# Side-chain replacements in a minibinder against an ABM domain-containing protein

The target was an ABM domain-containing protein from Rhodospirillales.

Target sequence: MWQNSFKGKKMFSSVIEMEFKAGMMAKALEIAEQMRPEFADLGCNQFLMINKGNDEALVLAIYESEEKQQAALPKAQELLGRLKEIYASMPERQGGNVIINEVY

Starting minibinder sequence: NQQYRDAVRAFERFMRELPNMSDAEMFREGNRVIREIIDVLEYGNLTEEQKEILERLLDRLFDILFRRFFTPPGERPQ

The two are predicted to dock like this:
């Protein structure tokens, strides 16, 4: 099912770095759990939210293409905006080609 | 309250300089002002009115930065 139809296809990532006010990681997770039904609306193939420690988080989202990653921006902005009250700084969203994508 | 006045002045300076900032400058300076306002909200000796004012300025800063950095270039309003 995933074999030759995906060969040569360029996947594209969104990497979002978030910094929260001191002690707010638990609140960030609570808000993110409420948003979980909406992550599919981004149009990504995979969504990870990673606790980096020190009230920092990393979101990695994998898209079928750069076009889909760019099309997700309005919804991504909406979801990121729900955390606005607890940010210590503006979240940084960056894109990049997926060079290695191995599943075991 | 000097901390309050300094935070308001930092916001006003950011708004005055905004039209001439590059994206990198806007991100860096915007975050600097955000952090200063949060510090004053947490540790400043503020009246309730001063807290409300700073909270509104903070909301405006995030709104400005979200519009710039999360809106595709061809769709940005003026």
């Amino acid at each position: 099912m995933w074999q030759n139809s995906f060969k040569g296809k360029k996947m594209f990532s969104s990497v979002i770095e978030m910094e929260f006010k001191a002690g707010m990681m638990a609140k960030a997770l609570e808000i993110a759990e409420q948003m979980r039904p909406e992550f599919a609306d981004l149009g990504c193939n995979q969504f990870l939210m990673i606790n980096k420690g020190n009230d920092e988080a990393l979101v990695l989202a994998i898209y079928e293409s750069e076009e889909k990653q760019q099309a997700a921006l309005p919804k991504a902005q909406e979801l990121l905006g729900r955390l606005k009250e607890i940010y210590a700084s503006m979240p940084e969203r960056q894109g990049g080609n997926v060079i290695i994508n191995e599943v075991y | 309250n000097q901390q309050y006045r300094d935070a308001v002045r930092a916001f006003e300076r950011f708004m005055r300089e905004l039209p001439n900032m590059s994206d990198a400058e806007m991100f860096r300076e915007g975050n600097r002002v955000i952090r200063e306002i949060i510090d004053v909200l947490e540790y400043g000796n503020l009246t309730e009115e001063q807290k409300e004012i700073l909270e509104r300025l903070l909301d405006r800063l995030f709104d400005i930065l979200f519009r710039r950095f999360f809106t595709p270039p061809g769709e940005r309003p003026q």

All structures and effects on binding described here were computed rather than measured, and are best read as plausible estimates.

## The interface rim and the patch around target Met90

The first variant combined Arg67Ala and Arg68Tyr in binder helix 3, where neither arginine had a steady contact with the target. Predicted affinity was higher than for the starting design, and the variant became the incumbent, the design on which further replacements were made. Ala67 grazed target Gln77, while Tyr68 found no lasting partner. Elsewhere, binder Asp59 gained a salt bridge to target Lys84, and binder Asn31 stopped packing against target Met90. Removing positive charge may have eased the helix's approach to the lysine, although the two replacements were not separated.

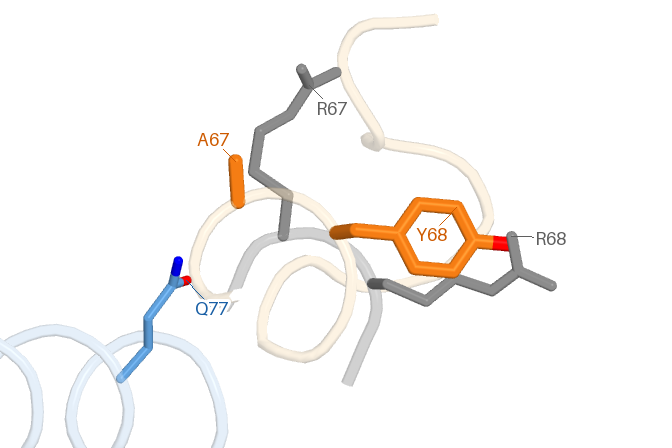
Arg67Ala and Arg68Tyr with target Gln77, showing old side chains in gray, new ones in orange and the target residue in blue. Only one of the repeated predictions is pictured each time, with dashes for its possible hydrogen bonds; the text follows the consensus of the predictions, so the two can differ.

Ile38Trp, Phe62Thr and Phe70Ala came next. In binder helix 2, Ile38 had rested against target Lys21 and Ala88. In helix 3, Phe62 had covered target Lys84, Tyr87, Ser89 and Met90, and Phe70 had met target Gln77, Leu80 and Pro91. Predicted affinity was far lower, so the incumbent stayed. The variant could not be placed reliably on the target. Losing two aromatic rings probably stripped away much of the nonpolar contact surface, and the tryptophan may have added crowding.

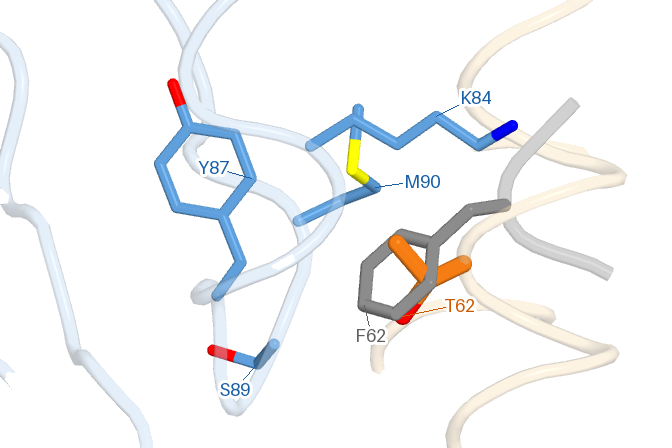
Phe62Thr with target Lys84, Tyr87, Ser89 and Met90.

In binder helix 2, Phe27Met was paired with Glu36Leu. Phe27 had lain against target Met90 and Glu92, whereas Glu36 had no regular target partner. The pair gave higher predicted affinity and was carried forward. Met27 kept the contact with target Met90 but not Glu92, and Leu36 stayed off the interface. A flexible methionine might fit this spot more easily, or leucine might stabilize the helix, but the contacts themselves did not explain the gain.

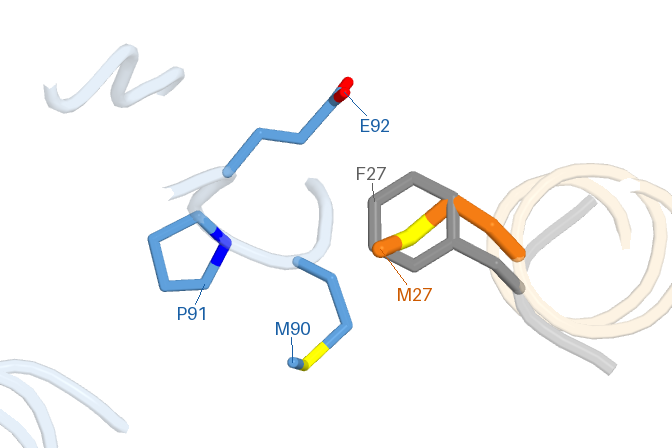
Phe27Met with target Met90, Pro91 and Glu92.

Tyr43His in binder helix 2 and Glu52Ala in helix 3 replaced residues that had not consistently touched the target. Predicted affinity was essentially unchanged, and neither replacement was kept. The new residues also made no steady contacts, and binder Phe70 lost its packing against target Arg93. Both positions appeared to tolerate these changes, presumably because they lay outside the binding surface.

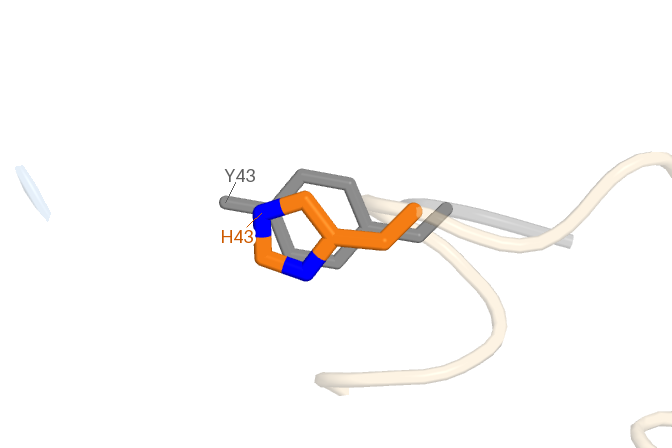
Tyr43His, with no target residue near enough to be drawn.

## The salt bridges and their neighbors

The next variant carried Arg35Ile, Asp63Ala and Pro72Asp. Binder Arg35, in helix 2, had formed a salt bridge with target Glu19, and binder Asp63, in helix 3, another with target Lys84. Pro72, in the binder loop after helix 3, had leaned on target Leu73. Predicted affinity was far lower, and the variant was set aside. No dependable binding mode emerged. Removing both charge pairs was a plausible cause, though placing a carboxylate beside a leucine could also have contributed.

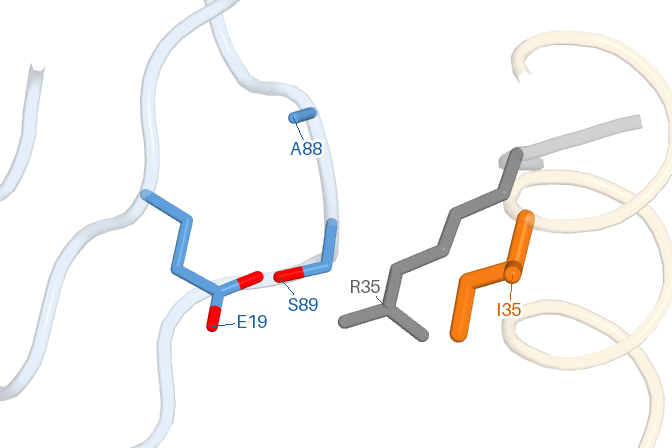
Arg35Ile with target Glu19, Ala88 and Ser89.

Ile34Leu, Arg35Met and Leu58Met were then tried together. Binder Ile34 had brushed target Ala88, Ser89 and Met90, binder Arg35 had paired with target Glu19, and binder Leu58 had just reached target Lys21. The incumbent was retained, as this variant's predicted affinity was much lower. Its position on the target was uncertain. Methionine, like the earlier isoleucine, cannot form a salt bridge, which pointed to a need for the arginine's charge without isolating it.

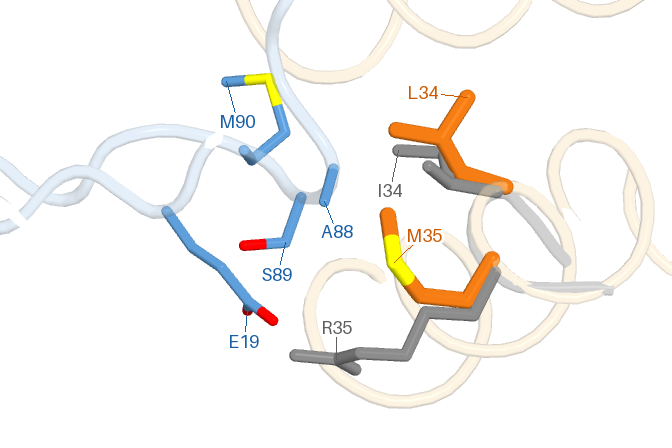
Arg35Met and Ile34Leu, laid onto the incumbent's pose, with target Glu19, Ala88, Ser89 and Met90.

## The aromatic face of helix 3 and its surroundings

Phe62Ile and Phe66Trp altered binder rings one helical turn apart. Phe62 had contacted target Lys84, Tyr87, Ser89 and Met90, and Phe66 had sat among target Leu80, Gly81, Tyr87, Met90 and Pro91. The result was far lower predicted affinity, and the pair was dropped. No trustworthy complex was obtained. A branched isoleucine probably could not reproduce a flat ring's coverage, and tryptophan may have been too large for the space beside the target's glycine.

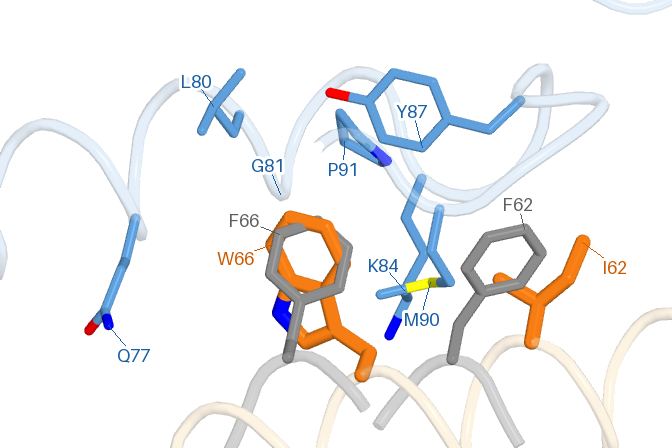
Phe66Trp and Phe62Ile with target Gln77, Leu80, Gly81, Lys84, Tyr87, Met90 and Pro91.

Phe66Tyr changed the same binder ring between target Leu80 and Met90, and came with Ala67Leu at a position that had lightly touched target Gln77. Predicted affinity was again much lower, leaving the incumbent in place. New contacts could not be assigned with confidence. Burying an unpaired tyrosine hydroxyl would be costly, but the larger leucine might equally have obstructed the target helix.

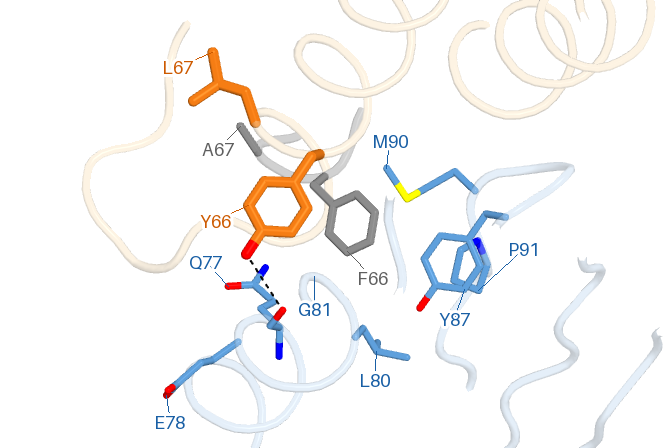
Phe66Tyr and Ala67Leu with target Gln77, Glu78, Leu80, Gly81, Tyr87, Met90 and Pro91.

Another variant joined Asn31Tyr in helix 2 with Leu65Glu in helix 3. Binder Asn31 had touched target Ser89 and hydrogen-bonded to the backbone of target Met90, a residue that binder Leu65 also packed against. With far lower predicted affinity, the variant was not adopted. It had no well-defined bound arrangement. Tyrosine probably could not match the short amide's hydrogen-bond geometry, and glutamate would have brought charge against a nonpolar side chain.

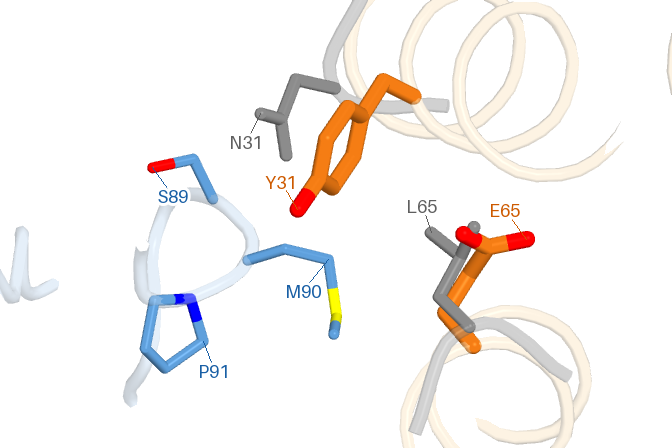
Asn31Tyr and Leu65Glu with target Ser89, Met90 and Pro91.

Leu58Phe and Phe62Ala in effect moved a ring one turn along binder helix 3. Leu58 had only skimmed target Lys21, while Phe62 had spanned target Lys84, Tyr87, Ser89 and Met90. Predicted affinity came out far lower, and the incumbent stood. Phe58 packed against target Lys21 and Glu85, but Ala62 reached only target Lys84 and Met90. Binder Met27 and Phe70 lost contact with target Met90, and binder Asp59 lost its salt bridge. New packing of binder Met27 on target Glu92 and binder Ile34 on target Met90 apparently did not compensate, suggesting that the ring's location mattered.

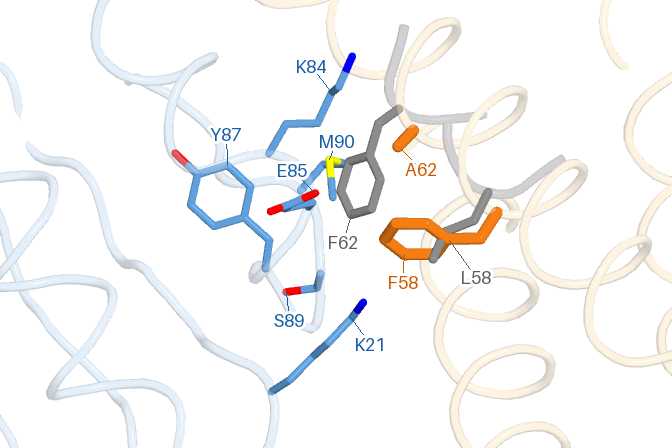
Phe62Ala and Leu58Phe with target Lys21, Lys84, Glu85, Tyr87, Ser89 and Met90.

## Positions behind the binding face

Phe11Tyr and Leu18Lys in binder helix 1 were combined with Tyr43His in helix 2. None of the original residues had been in steady contact with the target. Predicted affinity was higher, and all three replacements entered the incumbent. The new side chains likewise stayed off the target, but binder Met27 regained target Glu92, and binder Phe70 gained target Ala76 while losing target Pro91. Any benefit was presumably indirect, perhaps through a shift in helix packing, and could not be assigned to one replacement.

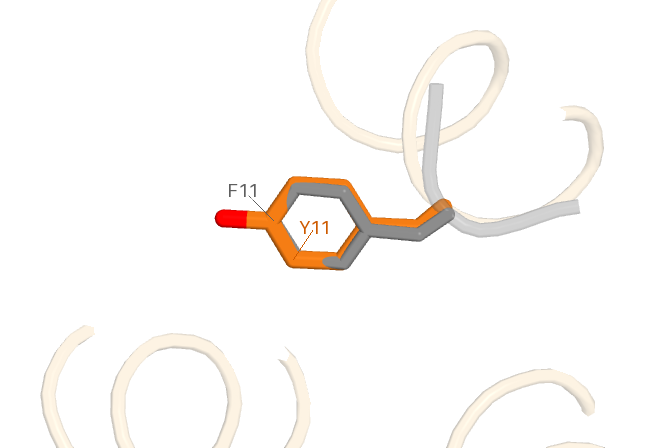
Phe11Tyr, with no target residue close enough to show.

Gln2Arg, at the start of binder helix 1, and Asn45Pro, in the loop between helices 2 and 3, also replaced residues without regular target partners. Predicted affinity stayed about level, and the incumbent was kept. Neither new residue engaged the target, and the added charge and stiffer loop seemed to matter little.

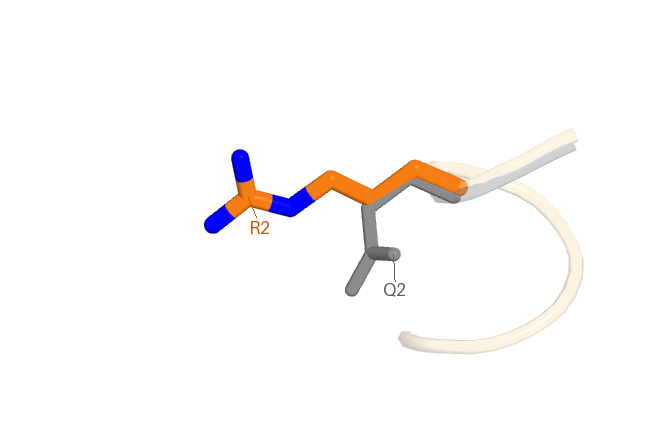
Gln2Arg, with no target residue within drawing range.

## The hydrophobic core and its flanks

Asn31Val was tested with Phe62Glu. Binder Asn31 had supplied the hydrogen bond to the backbone of target Met90, and binder Phe62 had lain across target Lys84, Tyr87, Ser89 and Met90. Predicted affinity was far lower, and neither replacement was retained. The binder's placement became unreliable. Valine has no side-chain hydrogen-bonding group, and glutamate, despite the nearby target lysine, was probably a poor substitute for a broad nonpolar ring.

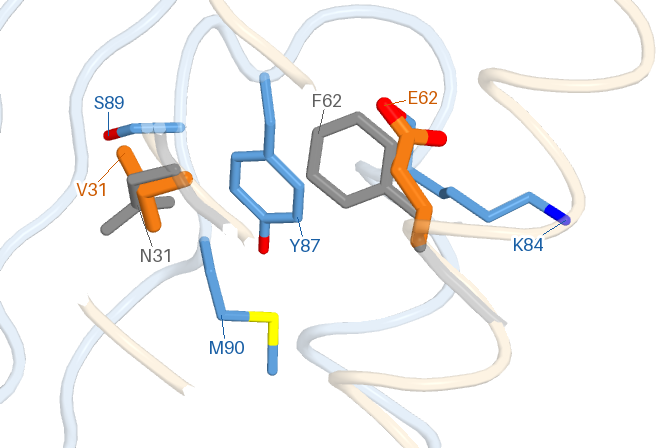
Phe62Glu and Asn31Val, laid onto the incumbent's pose, with target Lys84, Tyr87, Ser89 and Met90.

Ile38Tyr and Phe66Met followed. Binder Ile38 had met target Lys21 and Ala88, and binder Phe66 had contacted target Leu80, Gly81, Tyr87, Met90 and Pro91. This variant had much lower predicted affinity and was discarded. Tyr38 kept the isoleucine's partners and added a hydrogen bond to the backbone of target Tyr87, but binder Arg35 lost its salt bridge to target Glu19. Met66 gained target Gln77 while giving up target Gly81 and Tyr87. The new hydrogen bond seemingly could not offset the lost ring packing and charge pair.

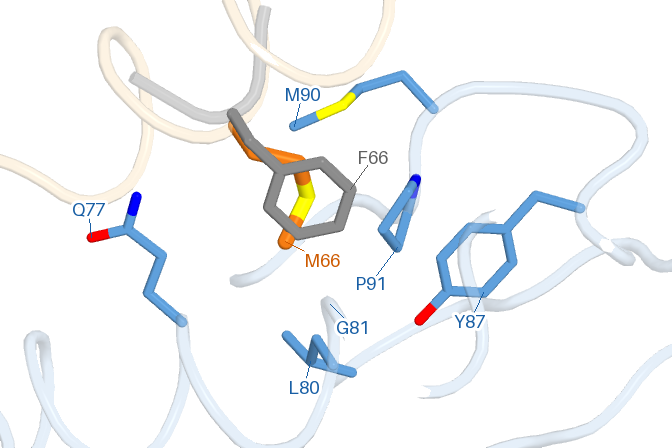
Phe66Met with target Gln77, Leu80, Gly81, Tyr87, Met90 and Pro91.

In binder helix 3, Phe66Leu replaced that same ring, and Phe69Tyr altered one that had made only glancing contact with target Met90. Predicted affinity was lower, so the incumbent remained. Leu66 held target Leu80, Met90 and Pro91 and added target Lys84, but it too missed target Gly81 and Tyr87. Tyr69 packed against target Met90. Leucine appeared to preserve part of the hydrophobic fit without matching the shape of phenylalanine.

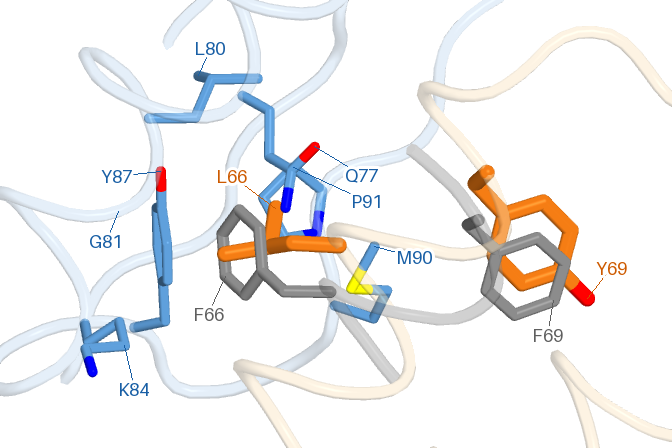
Phe66Leu and Phe69Tyr with target Gln77, Leu80, Gly81, Lys84, Tyr87, Met90 and Pro91.

Phe62Asn and Phe70Asp were made together. Binder Phe62 had occupied its site by target Tyr87 and Met90, while binder Phe70 had contacted target Leu73, Ala76, Gln77, Leu80, Met90 and Arg93. Predicted affinity was far lower than the incumbent's, and the pair was rejected. No convincing bound structure resulted. Small polar side chains probably left both nonpolar patches uncovered, whatever attraction the aspartate might have had for target Arg93.

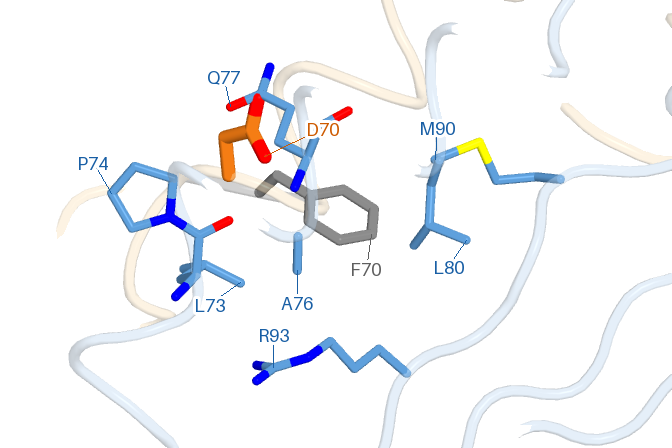
Phe70Asp, laid onto the incumbent's pose, with target Leu73, Pro74, Ala76, Gln77, Leu80, Met90 and Arg93.

Ile38Tyr was next paired with Phe62Met. The binder's isoleucine had touched target Lys21 and Ala88, and its phenylalanine target Lys84, Tyr87, Ser89 and Met90. Far lower predicted affinity left the incumbent unchanged. Both new residues kept those partners, and Tyr38 hydrogen-bonded to the backbone of target Ala22. Binder Asn31, Arg35 and Phe66 added packing on target Met90, Ser89 and Lys84, respectively. However, binder Asp59 lost its salt bridge, and binder Phe70 lost target Leu73 and Ala76. The bulkier tyrosine may have shifted the binder, though the contacts did not fully explain so large a drop.

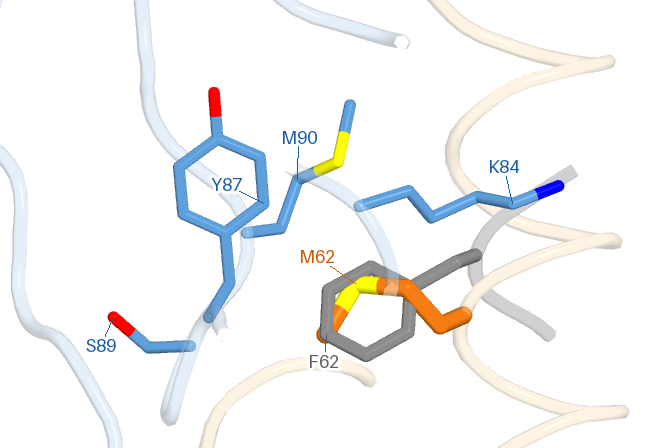
Phe62Met with target Lys84, Tyr87, Ser89 and Met90.

Ile34Asp and Ala67Ile changed two binder residues with light contacts, Ile34 with target Ala88, Ser89 and Met90, and Ala67 with target Gln77. Predicted affinity was much lower, and the variant was not kept. Its binding geometry could not be established. Aspartate may have buried a charge beside the target strand, and isoleucine, like the earlier leucine at binder position 67, may have lacked room.

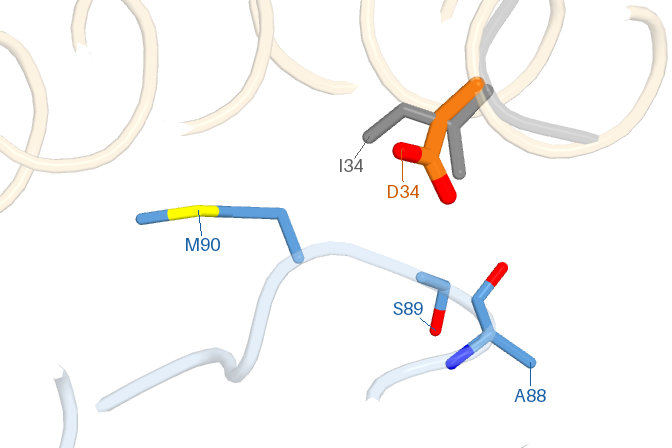
Ile34Asp, laid onto the incumbent's pose, with target Ala88, Ser89 and Met90.

## The whole interface

The best design overall was the last incumbent, which carried Phe11Tyr, Leu18Lys, Phe27Met, Glu36Leu, Tyr43His, Arg67Ala and Arg68Tyr. Its predicted affinity was far higher than that of the starting design, and its interface was modelled with confidence.

Final minibinder sequence: NQQYRDAVRAYERFMREKPNMSDAEMMREGNRVIRLIIDVLEHGNLTEEQKEILERLLDRLFDILFAYFFTPPGERPQ

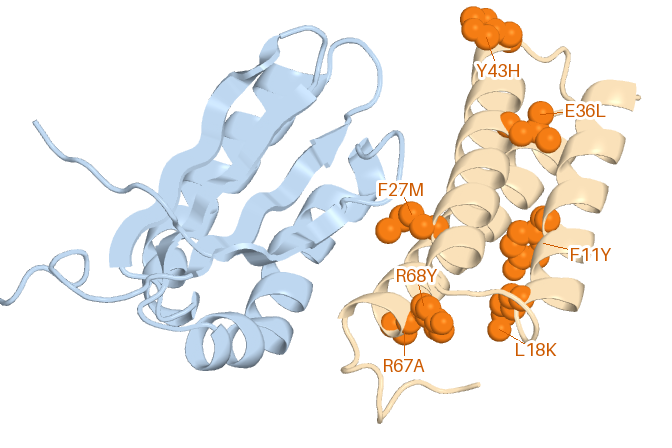
The final complex, with the target in pale blue, the binder in pale orange and side chains that differ from the start as orange spheres.

The predictions favored phenylalanines at binder positions 62, 66 and 70, covering the target surface around Leu80, Tyr87 and Met90, with nonpolar binder Met27 and Leu65 also meeting target Met90. Around this core, they favored binder Asn31 for its hydrogen bond to the target backbone, binder Arg35 opposite target Glu19, and binder Asp59 and Asp63 opposite target Lys84. Isoleucines at binder positions 34 and 38, a small alanine at 67 and proline at 72 completed the flanks.

The predictions argued against replacing the core rings with smaller, larger or more polar groups, removing salt bridges, adding charge at binder positions 34 or 65, and introducing aromatics at 38 or bulky aliphatics at 67. Because replacements always came in groups, these preferences remained inferences. Higher predicted affinity came from variants that left the core intact and changed the rim or positions behind the binding face.